Mutations in a nanobody designed against EthD

The target was EthD, a possible ethyl tert-butyl ether degradation protein from Actinomycetes.

Target sequence: MFRISVCYGQPTDPEAFDDYYGQTHVPLTLKIPGLTGFTTGKPRSLKPGQDAPYYMVATLSFDSAEALKAALKSPEMASAGADVANFATGGVTLYSTEEINRG

Starting nanobody, numbered sequentially rather than by an antibody scheme: QVQLVESGGGLVQAEGSLRLSCLVSGDIGFFAILGWYRQAPGKQREFVARITIFDLTDYADSVRGRFTISKDNSKKTLYLQMGSLQPEDTAVYYCRLENRDSYWGQGTQVTVSS

Structure prediction before any mutation:
Amino acid sequence: MFRISVCYGQPTDPEAFDDYYGQTHVPLTLKIPGLTGFTTGKPRSLKPGQDAPYYMVATLSFDSAEALKAALKSPEMASAGADVANFATGGVTLYSTEEINRG
Amino acid sequence: QVQLVESGGGLVQAEGSLRLSCLVSGDIGFFAILGWYRQAPGKQREFVARITIFDLTDYADSVRGRFTISKDNSKKTLYLQMGSLQPEDTAVYYCRLENRDSYWGQGTQVTVSS
């Protein structure tokens, strides 16, 4: 399984972020070909007295390297990526992982 | 505003080489697809090569093994290294950027003489 993680920093207006993300960005993301999982969550720190490192983390899943590569070449992925500037005022960190099942 | 400016075209003998450049300005977003297309006189514009943010590449069958697409993010420049050029490669070459919208350069002429 292959995953793209999109980690959003603290936005200047969290309510505006959430509204735009849900109403506009999510539908664009759902058009990405080969997407087999799409989740978002707002992290909380597991260390007392520490803030979470991100405001929100989105995770996009693909069943194969071929599916991930096809998605990365798609106009739908390019469109979703261009839309990030419309709401991600706190910045964004992106990376991909190949998931290895450890049990 | 995204802008694309091609350069590096010219006249070259068959079996020769050229490197095309495309200077990209403006905010292109994440996952933008950069590429090269070409159009010979009287023909439709055709795909040549593309490259993504993770340097994944794709080539038209007619150029695979002879052309190499690359980019230099620090110079905001897309390249097409063309080798083993043949007269049928003669065309106007266009740089393309695709995100939510599609952007094209003005084109640069490549002429390959026999």
């Amino acid at each position: 399984m292959f995953r793209i993680s999109v980690c959003y920093g603290q936005p200047t207006d969290p309510e505006a972020f959430d509204d735009y993300y849900g109403q506009t960005h999510v539908p664009l993301t759902l058009k990405i070909p080969g997407l087999t999982g799409f989740t978002t969550g707002k992290p909380r720190s597991l260390k007392p007295g520490q803030d979470a490192p991100y405001y929100m983390v989105a995770t996009l899943s693909f069943d194969s390297a071929e599916a991930l590569k096809a998605a990365l070449k798609s106009p739908e992925m390019a469109s979703a990526g261009a839309d990030v500037a419309n709401f991600a005022t706190g910045g964004v960190t992106l990376y991909s992982t190949e998931e290895i099942n450890r049990g | 505003q995204v802008q694309l400016v091609e350069s590096g075209g010219g006249l070259v003998q068959a079996e020769g080489s050229l490197r095309l450049s495309c200077l990209v300005s403006g905010d292109i977003g994440f996952f933008a697809i950069l590429g090269w297309y070409r159009q010979a006189p009287g023909k439709q514009r055709e795909f040549v090569a593309r490259i993504t943010i993770f340097d994944l590449t794709d080539y038209a069958d007619s150029v695979r093994g002879r052309f190499t697409i690359s980019k230099d993010n620090s110079k905001k420049t897309l390249y097409l290294q063309m080798g083993s050029l043949q007269p049928e490669d003669t065309a106007v070459y266009y740089c393309r950027l695709e995100n939510r919208d599609s952007y094209w350069g003005q084109g640069t002429q490549v002429t390959v003489s026999s």

All structures, and every gain, loss or retention of binding, were computed rather than measured.

Trial 1. G29D was likely a setback. It replaced a flexible glycine in the binder's CDR1 with a negatively charged residue. Neither the starting design nor the mutant could be placed reliably on the target, so contacts offered no explanation.

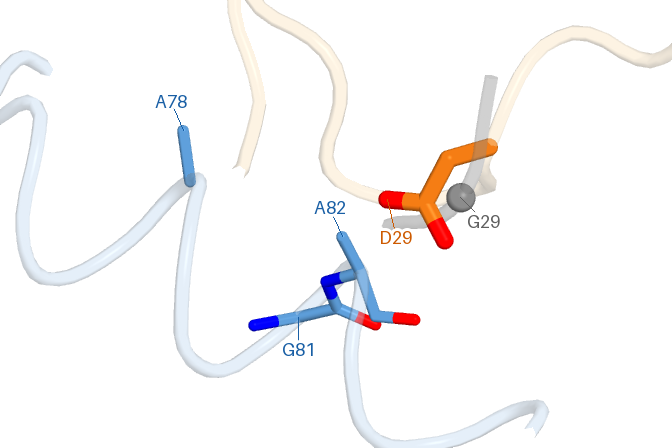
G29D is shown near target A78, G81 and A82, with the old residue in gray, the new in orange and the target's residues in blue. Dashes in these pictures mark polar contacts in a single prediction; the text counts only contacts that most of the models share.

Trial 2. In the model, F31L+I33M appeared to leave the binder worse at binding the target. Both CDR1 positions stayed hydrophobic, but one lost its aromatic ring and the other exchanged a branched side chain for a flexible one. The binding mode remained uncertain, and the two effects could not be separated.

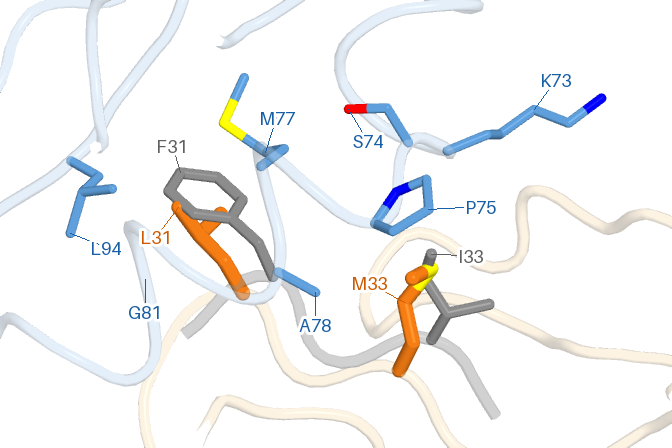
F31L+I33M is shown with target K73, S74, P75, M77, A78, G81 and L94.

Trial 3. F31V likely made the nanobody a looser binder than the parent sequence, which was still the starting design. There was again no dependable structure to interpret. Both trials that shrank this CDR1 residue had fared poorly, however, suggesting that a smaller aliphatic group could not replace the ring.

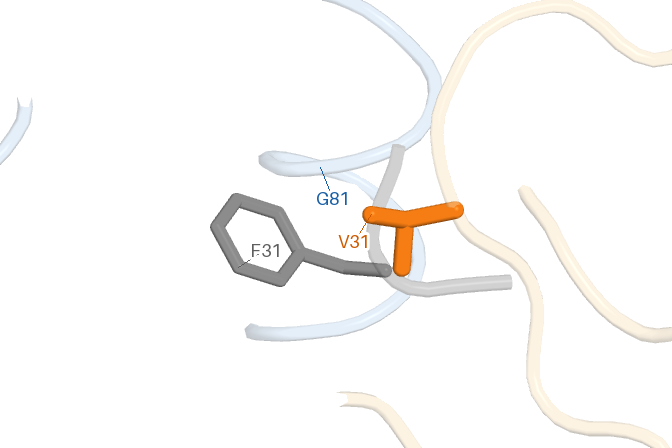
F31V is shown beside target G81, with the old binder laid onto the new pose.

Trial 4. With E98R+R100Y, predicted binding got better, and a well-defined complex emerged. In CDR3, the binder's R98 lay against target P75, while its Y100 met target L28, A82 and D83 and formed hydrogen bonds to target D83 and N86. The charge reversal, the new aromatic ring or both could have been responsible. The pair was carried forward.

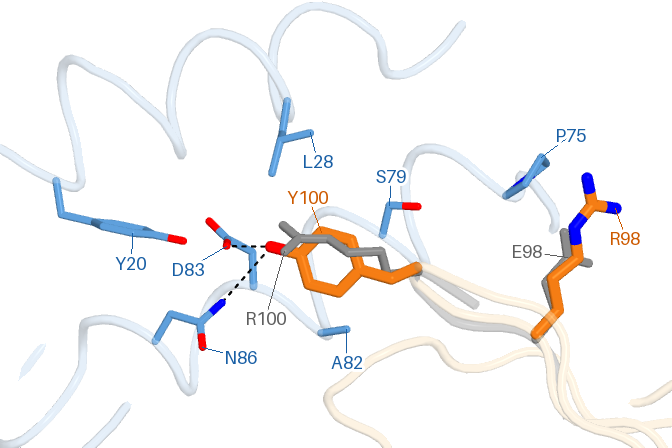
E98R+R100Y is shown with target Y20, L28, P75, S79, A82, D83 and N86.

Trial 5. When introduced into this binder, F30I+I53A improved computed binding. In CDR1, I30 kept the phenylalanine's contacts with target G81, V84 and L94, but lost target V92 and a backbone hydrogen bond to G81. In CDR2, A53 only grazed target L72, against which isoleucine had rested. Elsewhere, binder F31, I33 and T52 gained contacts with target G81, K73 and L72, respectively, while binder Y100 left target L28. Reduced bulk may have let neighboring residues settle closer, and both mutations were retained.

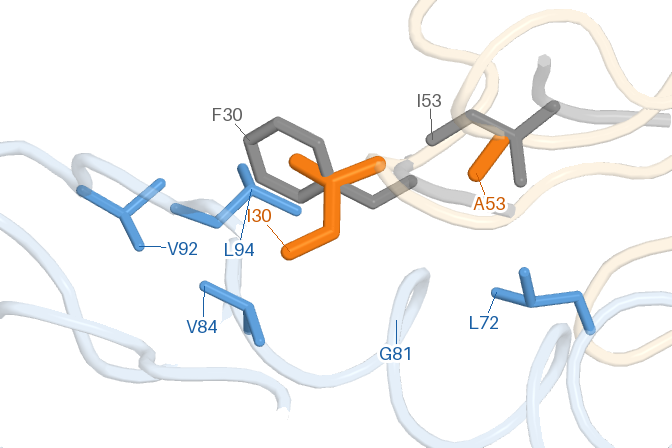
F30I+I53A is shown with target L72, G81, V84, V92 and L94.

Trial 6. I30A+F54D was likely a major setback. In the parent sequence, I30 had covered target G81, V84 and L94, and F54 in CDR2 had lain against target L72, L94, Y95 and S96. The mutant had no reliable placement. Trimming one hydrophobic side chain and charging another plausibly undermined the fit to this largely nonpolar surface, although the share of each was unknown.

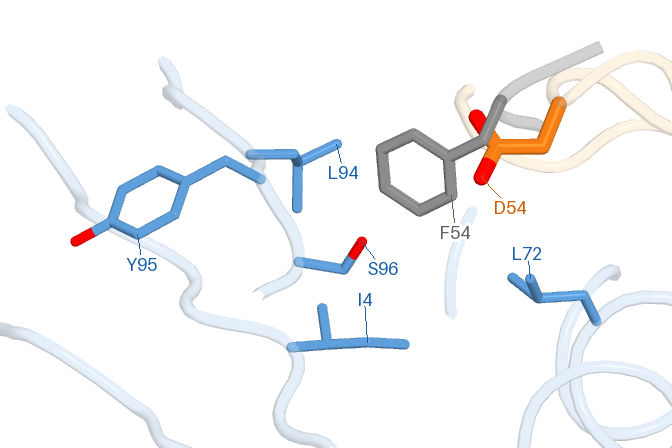
F54D is shown with target I4, L72, L94, Y95 and S96.

Trial 7. In the model, S102V appeared to leave the nanobody better at binding. Neither serine nor valine at this CDR3 position made a persistent contact with the target, so the contacts did not explain the gain. An indirect effect on loop shape was possible. V102 became part of the parent sequence.

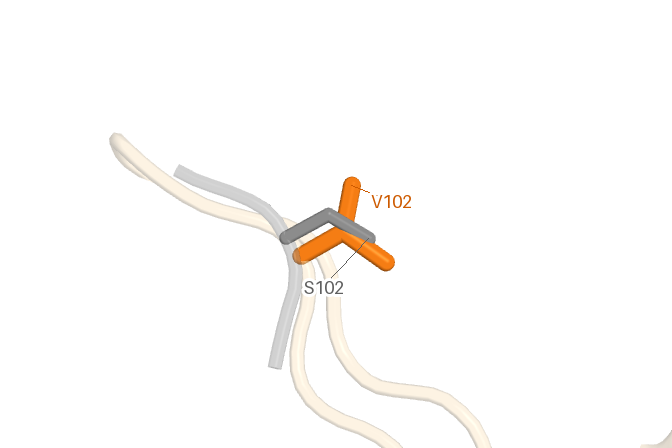
S102V is shown with no target residue close enough to be drawn.

Trial 8. I30V+R98M likely produced a looser binder than the parent sequence. Binder V30 still touched target G81, V84 and L94, and binder M98 still touched target P75. Elsewhere, binder L56 gained target K73 and binder I33 lost target S74. Because the mutated positions kept their partners, the cost may have come from poorer filling by valine or from the loss of arginine's charge.

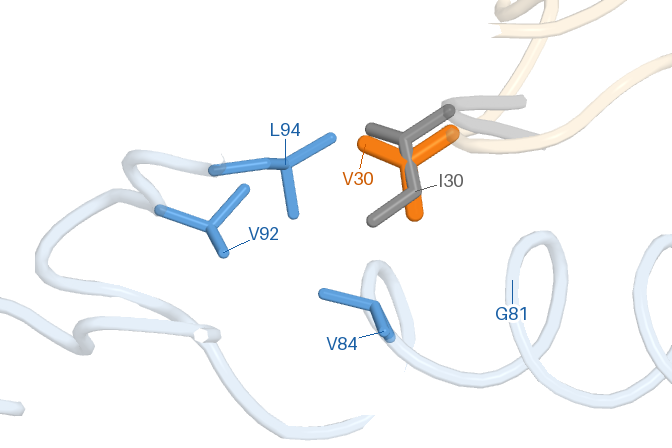
I30V is shown with target G81, V84, V92 and L94.

Trial 9. In the case of T52N, predicted binding got far worse. The CDR2 threonine had rested against L72 and K73 on a target helix, whereas the asparagine variant yielded no trustworthy complex. Its polar amide was probably a poor partner for a leucine and the hydrocarbon portion of a lysine.

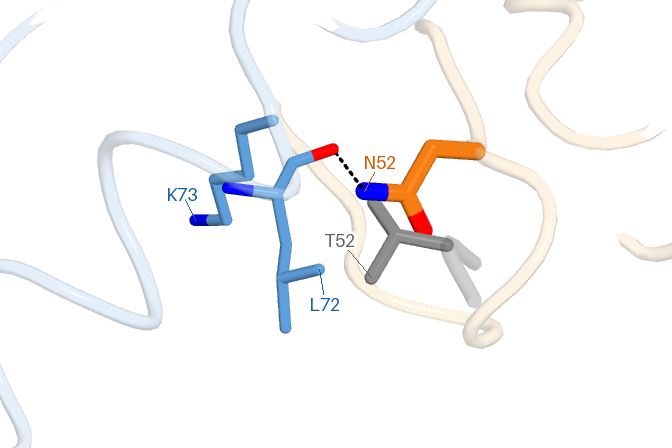
T52N is shown beside target L72 and K73.

Trial 10. Once introduced, I33D+Y100L severely impaired computed binding. Binder I33 had contacted target K73, S74 and A78, and binder Y100 had contacted target S79, A82 and D83, with a hydrogen bond to the last. The mutant could no longer be positioned with confidence. Burying a carboxylate in place of isoleucine may have been costly, but the loss of the tyrosine could also have contributed.

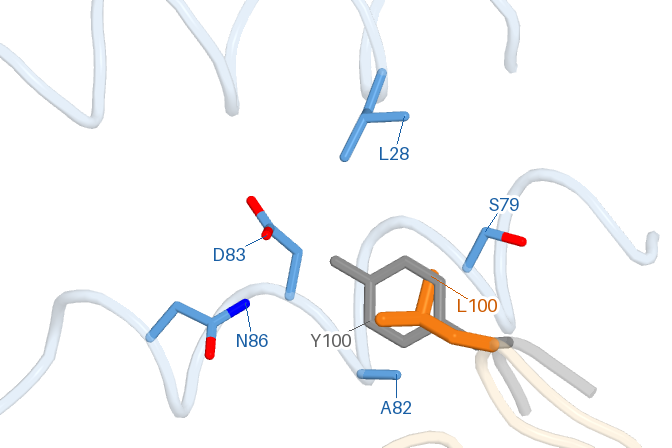
Y100L is shown with target L28, S79, A82, D83 and N86.

Trial 11. F54Y was likely a step backward. The binder's phenylalanine had reached target I4, L72, L94, Y95 and S96. Tyrosine formed a hydrogen bond to S96, but of those partners it kept only L72 and S96. Binder F31 also lost target G81, and binder I33 lost target K73 and S74, although binder L56 and Y100 gained target K73 and L28, respectively. The hydroxyl apparently shifted the ring off its hydrophobic seat, at a cost the hydrogen bond did not repay.

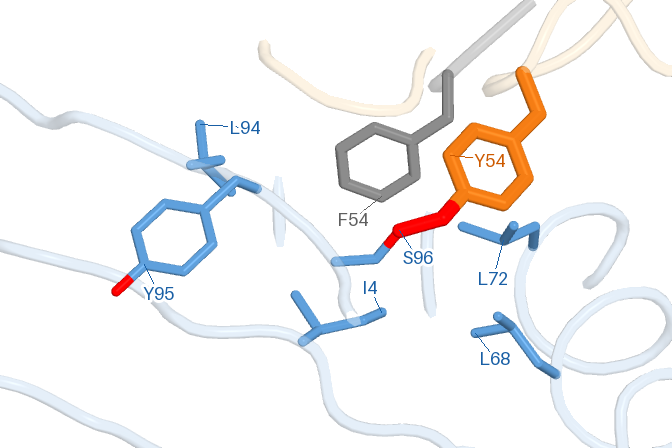
F54Y is shown with target I4, L68, L72, L94, Y95 and S96.

Trial 12. As modelled, T52V appeared to leave the binder better at binding the target. Valine kept the contacts with target L72 and K73, although binder L56 drew back from L72. Valine has nearly the shape of threonine, with a methyl in place of the hydroxyl. Together with the asparagine result, this suggested that the site favored a small, branched, nonpolar residue. V52 was carried forward.

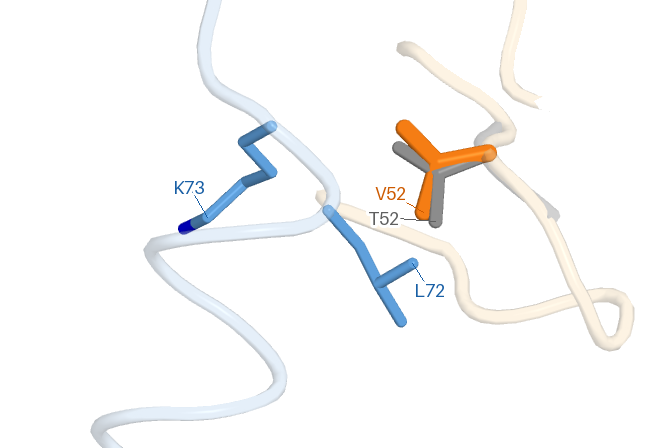
T52V is shown beside target L72 and K73.

Trial 13. F31Y+Y100F likely made the nanobody a much looser binder than the parent sequence. With an added hydroxyl, binder residue 31 kept target M77, G81 and L94 but lost target L72. With its hydroxyl removed, binder residue 100 kept target S79, A82 and D83 but lost hydrogen bonds to target D83 and N86. Binder N99 gained target A82. Either a polar group in a hydrophobic site or the missing hydrogen bonds could have caused the decline.

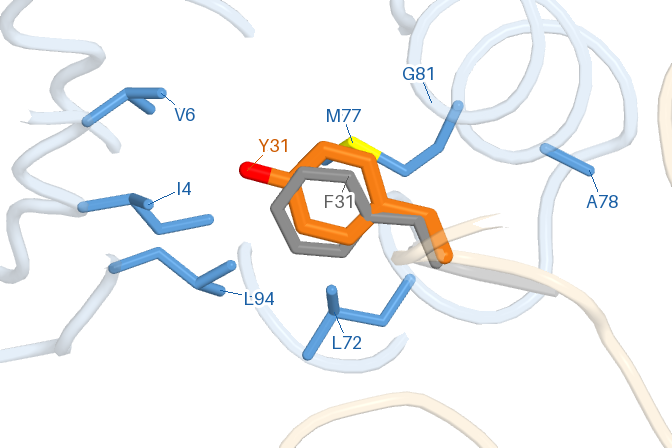
F31Y is shown with target I4, V6, L72, M77, A78, G81 and L94.

Trial 14. With Y100R, predicted binding stayed about where it was. Restoring the original arginine removed the hydrogen bonds to target D83 and N86 and left only glancing contacts with target A78, S79, A82, D83 and N86. The tyrosine's interactions therefore seemed replaceable, perhaps because attraction between arginine and the acidic D83 compensated. The parent sequence kept Y100.

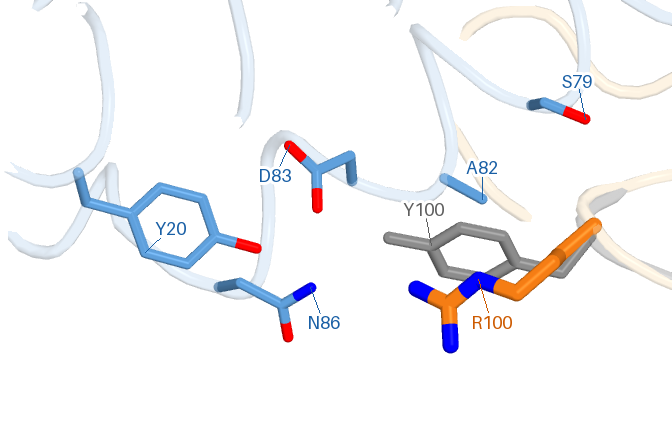
Y100R is shown with target Y20, S79, A82, D83 and N86.

Trial 15. When introduced together, L56Y+D101R improved predicted binding. In CDR2, leucine had only brushed target L72, whereas the larger tyrosine lay against both target K69 and L72. Position 101 in CDR3 reversed its charge but had no lasting target contact before or after. Broader coverage of the helix was a plausible reason, though an indirect contribution from R101 could not be excluded. Both mutations were kept.

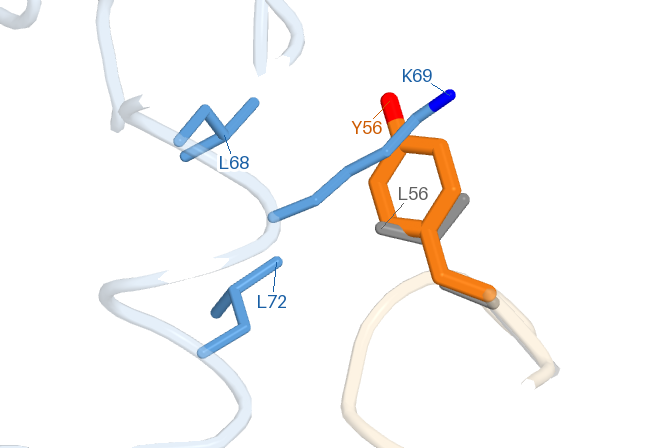
L56Y is shown with target L68, K69 and L72.

Trial 16. G29V+I30E was likely a large setback. Binder V29 met target G81 and A82, where glycine had only skimmed A82, and binder F31 gained target I4. Binder E30, however, lost target G81 and V84 and kept only L94. A charge on this nonpolar patch was a probable liability, although valine may also have distorted a loop that relied on glycine.

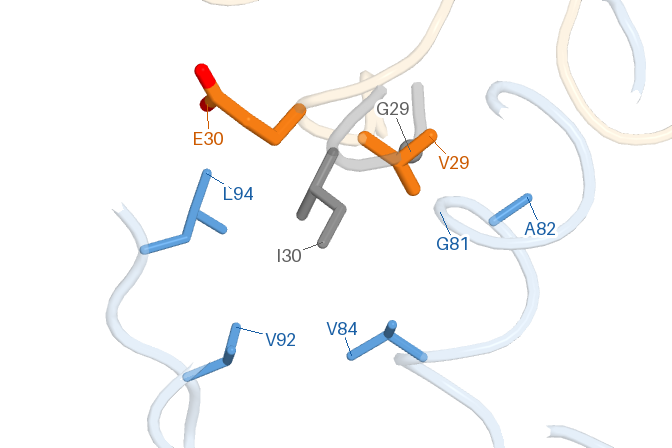
G29V+I30E is shown with target G81, A82, V84, V92 and L94.

Trial 17. F54G+Y56L likely loosened binding relative to the parent sequence. Glycine gave up all of the ring's contacts with target I4, L72, L94, Y95 and S96. Binder L56 kept target K69 but not L72, and binder I33 lost target S74. Removing both aromatic rings from CDR2 presumably left less hydrophobic surface buried.

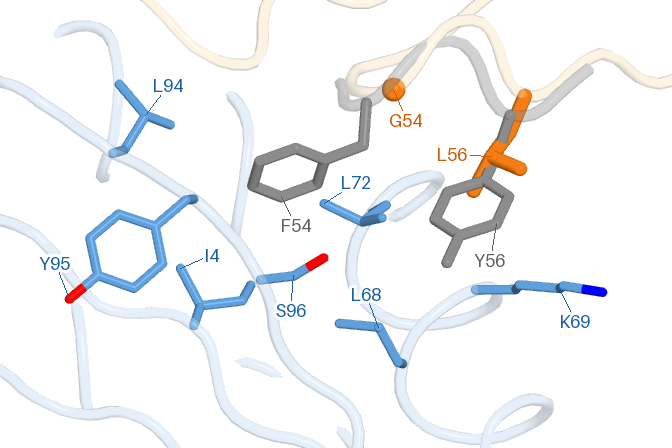
F54G+Y56L is shown with target I4, L68, K69, L72, L94, Y95 and S96.

Trial 18. In the model, A53I+F54W appeared to leave the binder far worse at binding. Binder I53 regained firm contact with target L72, but binder W54 reached only target L72 and S96, losing I4, L94 and Y95. Tyrosine at position 54 had lost the same partners, suggesting that rings larger than phenylalanine fitted poorly. Added bulk at position 53 may also have mattered.

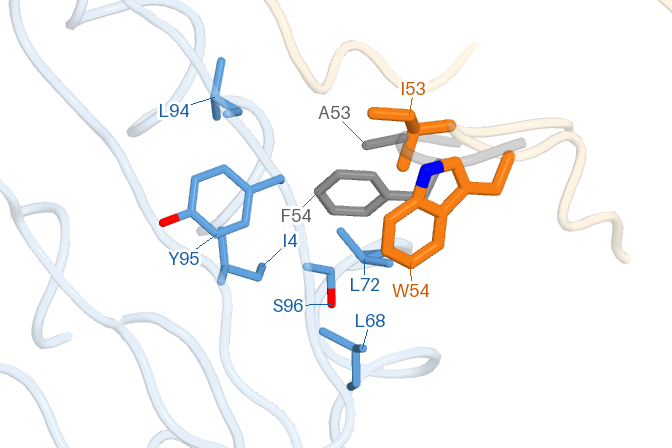
A53I+F54W is shown with target I4, L68, L72, L94, Y95 and S96.

The best design overall came from trial 15 and carried F30I+T52V+I53A+L56Y+E98R+R100Y+D101R+S102V. It was predicted to bind far better than the starting nanobody, through a confidently modelled interface.

Final sequence: QVQLVESGGGLVQAEGSLRLSCLVSGDIGIFAILGWYRQAPGKQREFVARIVAFDYTDYADSVRGRFTISKDNSKKTLYLQMGSLQPEDTAVYYCRLRNYRVYWGQGTQVTVSS

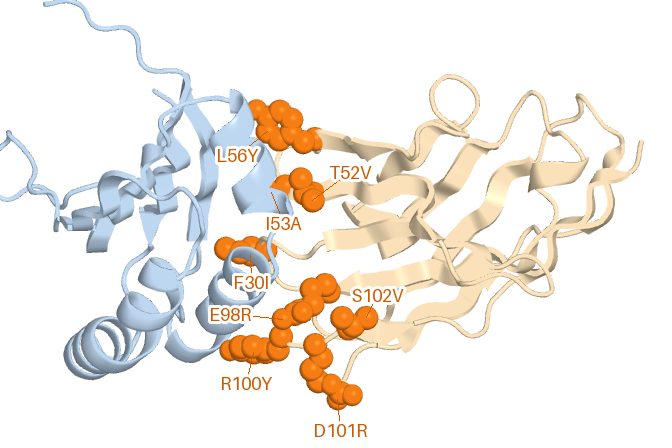
The whole final complex is shown with the target in pale blue, the binder in pale orange and the side chains that differ from the start as orange spheres.

The predictions favored a binder that covered the surface around target L72, G81, V84 and L94 with closely fitting nonpolar side chains. CDR1 supplied isoleucine at 30 and phenylalanine at 31, with isoleucine at 33 against target K73, S74 and A78. CDR2 supplied a small nonpolar valine at 52 and phenylalanine at 54, supported by alanine at 53 and tyrosine at 56. The preferences at 31, 52 and 54 were backed by single mutations, whereas the others rested on paired changes. Binder R50 and D58, never varied, also contacted target K73, the aspartate through a salt bridge.

In CDR3, the predictions favored arginine at 98 beside target P75, again on paired evidence, and accepted either tyrosine or arginine at 100 near target D83. Binder V102 and R101 accompanied gains without steady target contacts. The changes to avoid in the binder were charged or more polar residues at the hydrophobic positions, shrinking I30, replacing G29, and exchanging F31 or F54 for smaller, larger or hydroxyl-bearing side chains.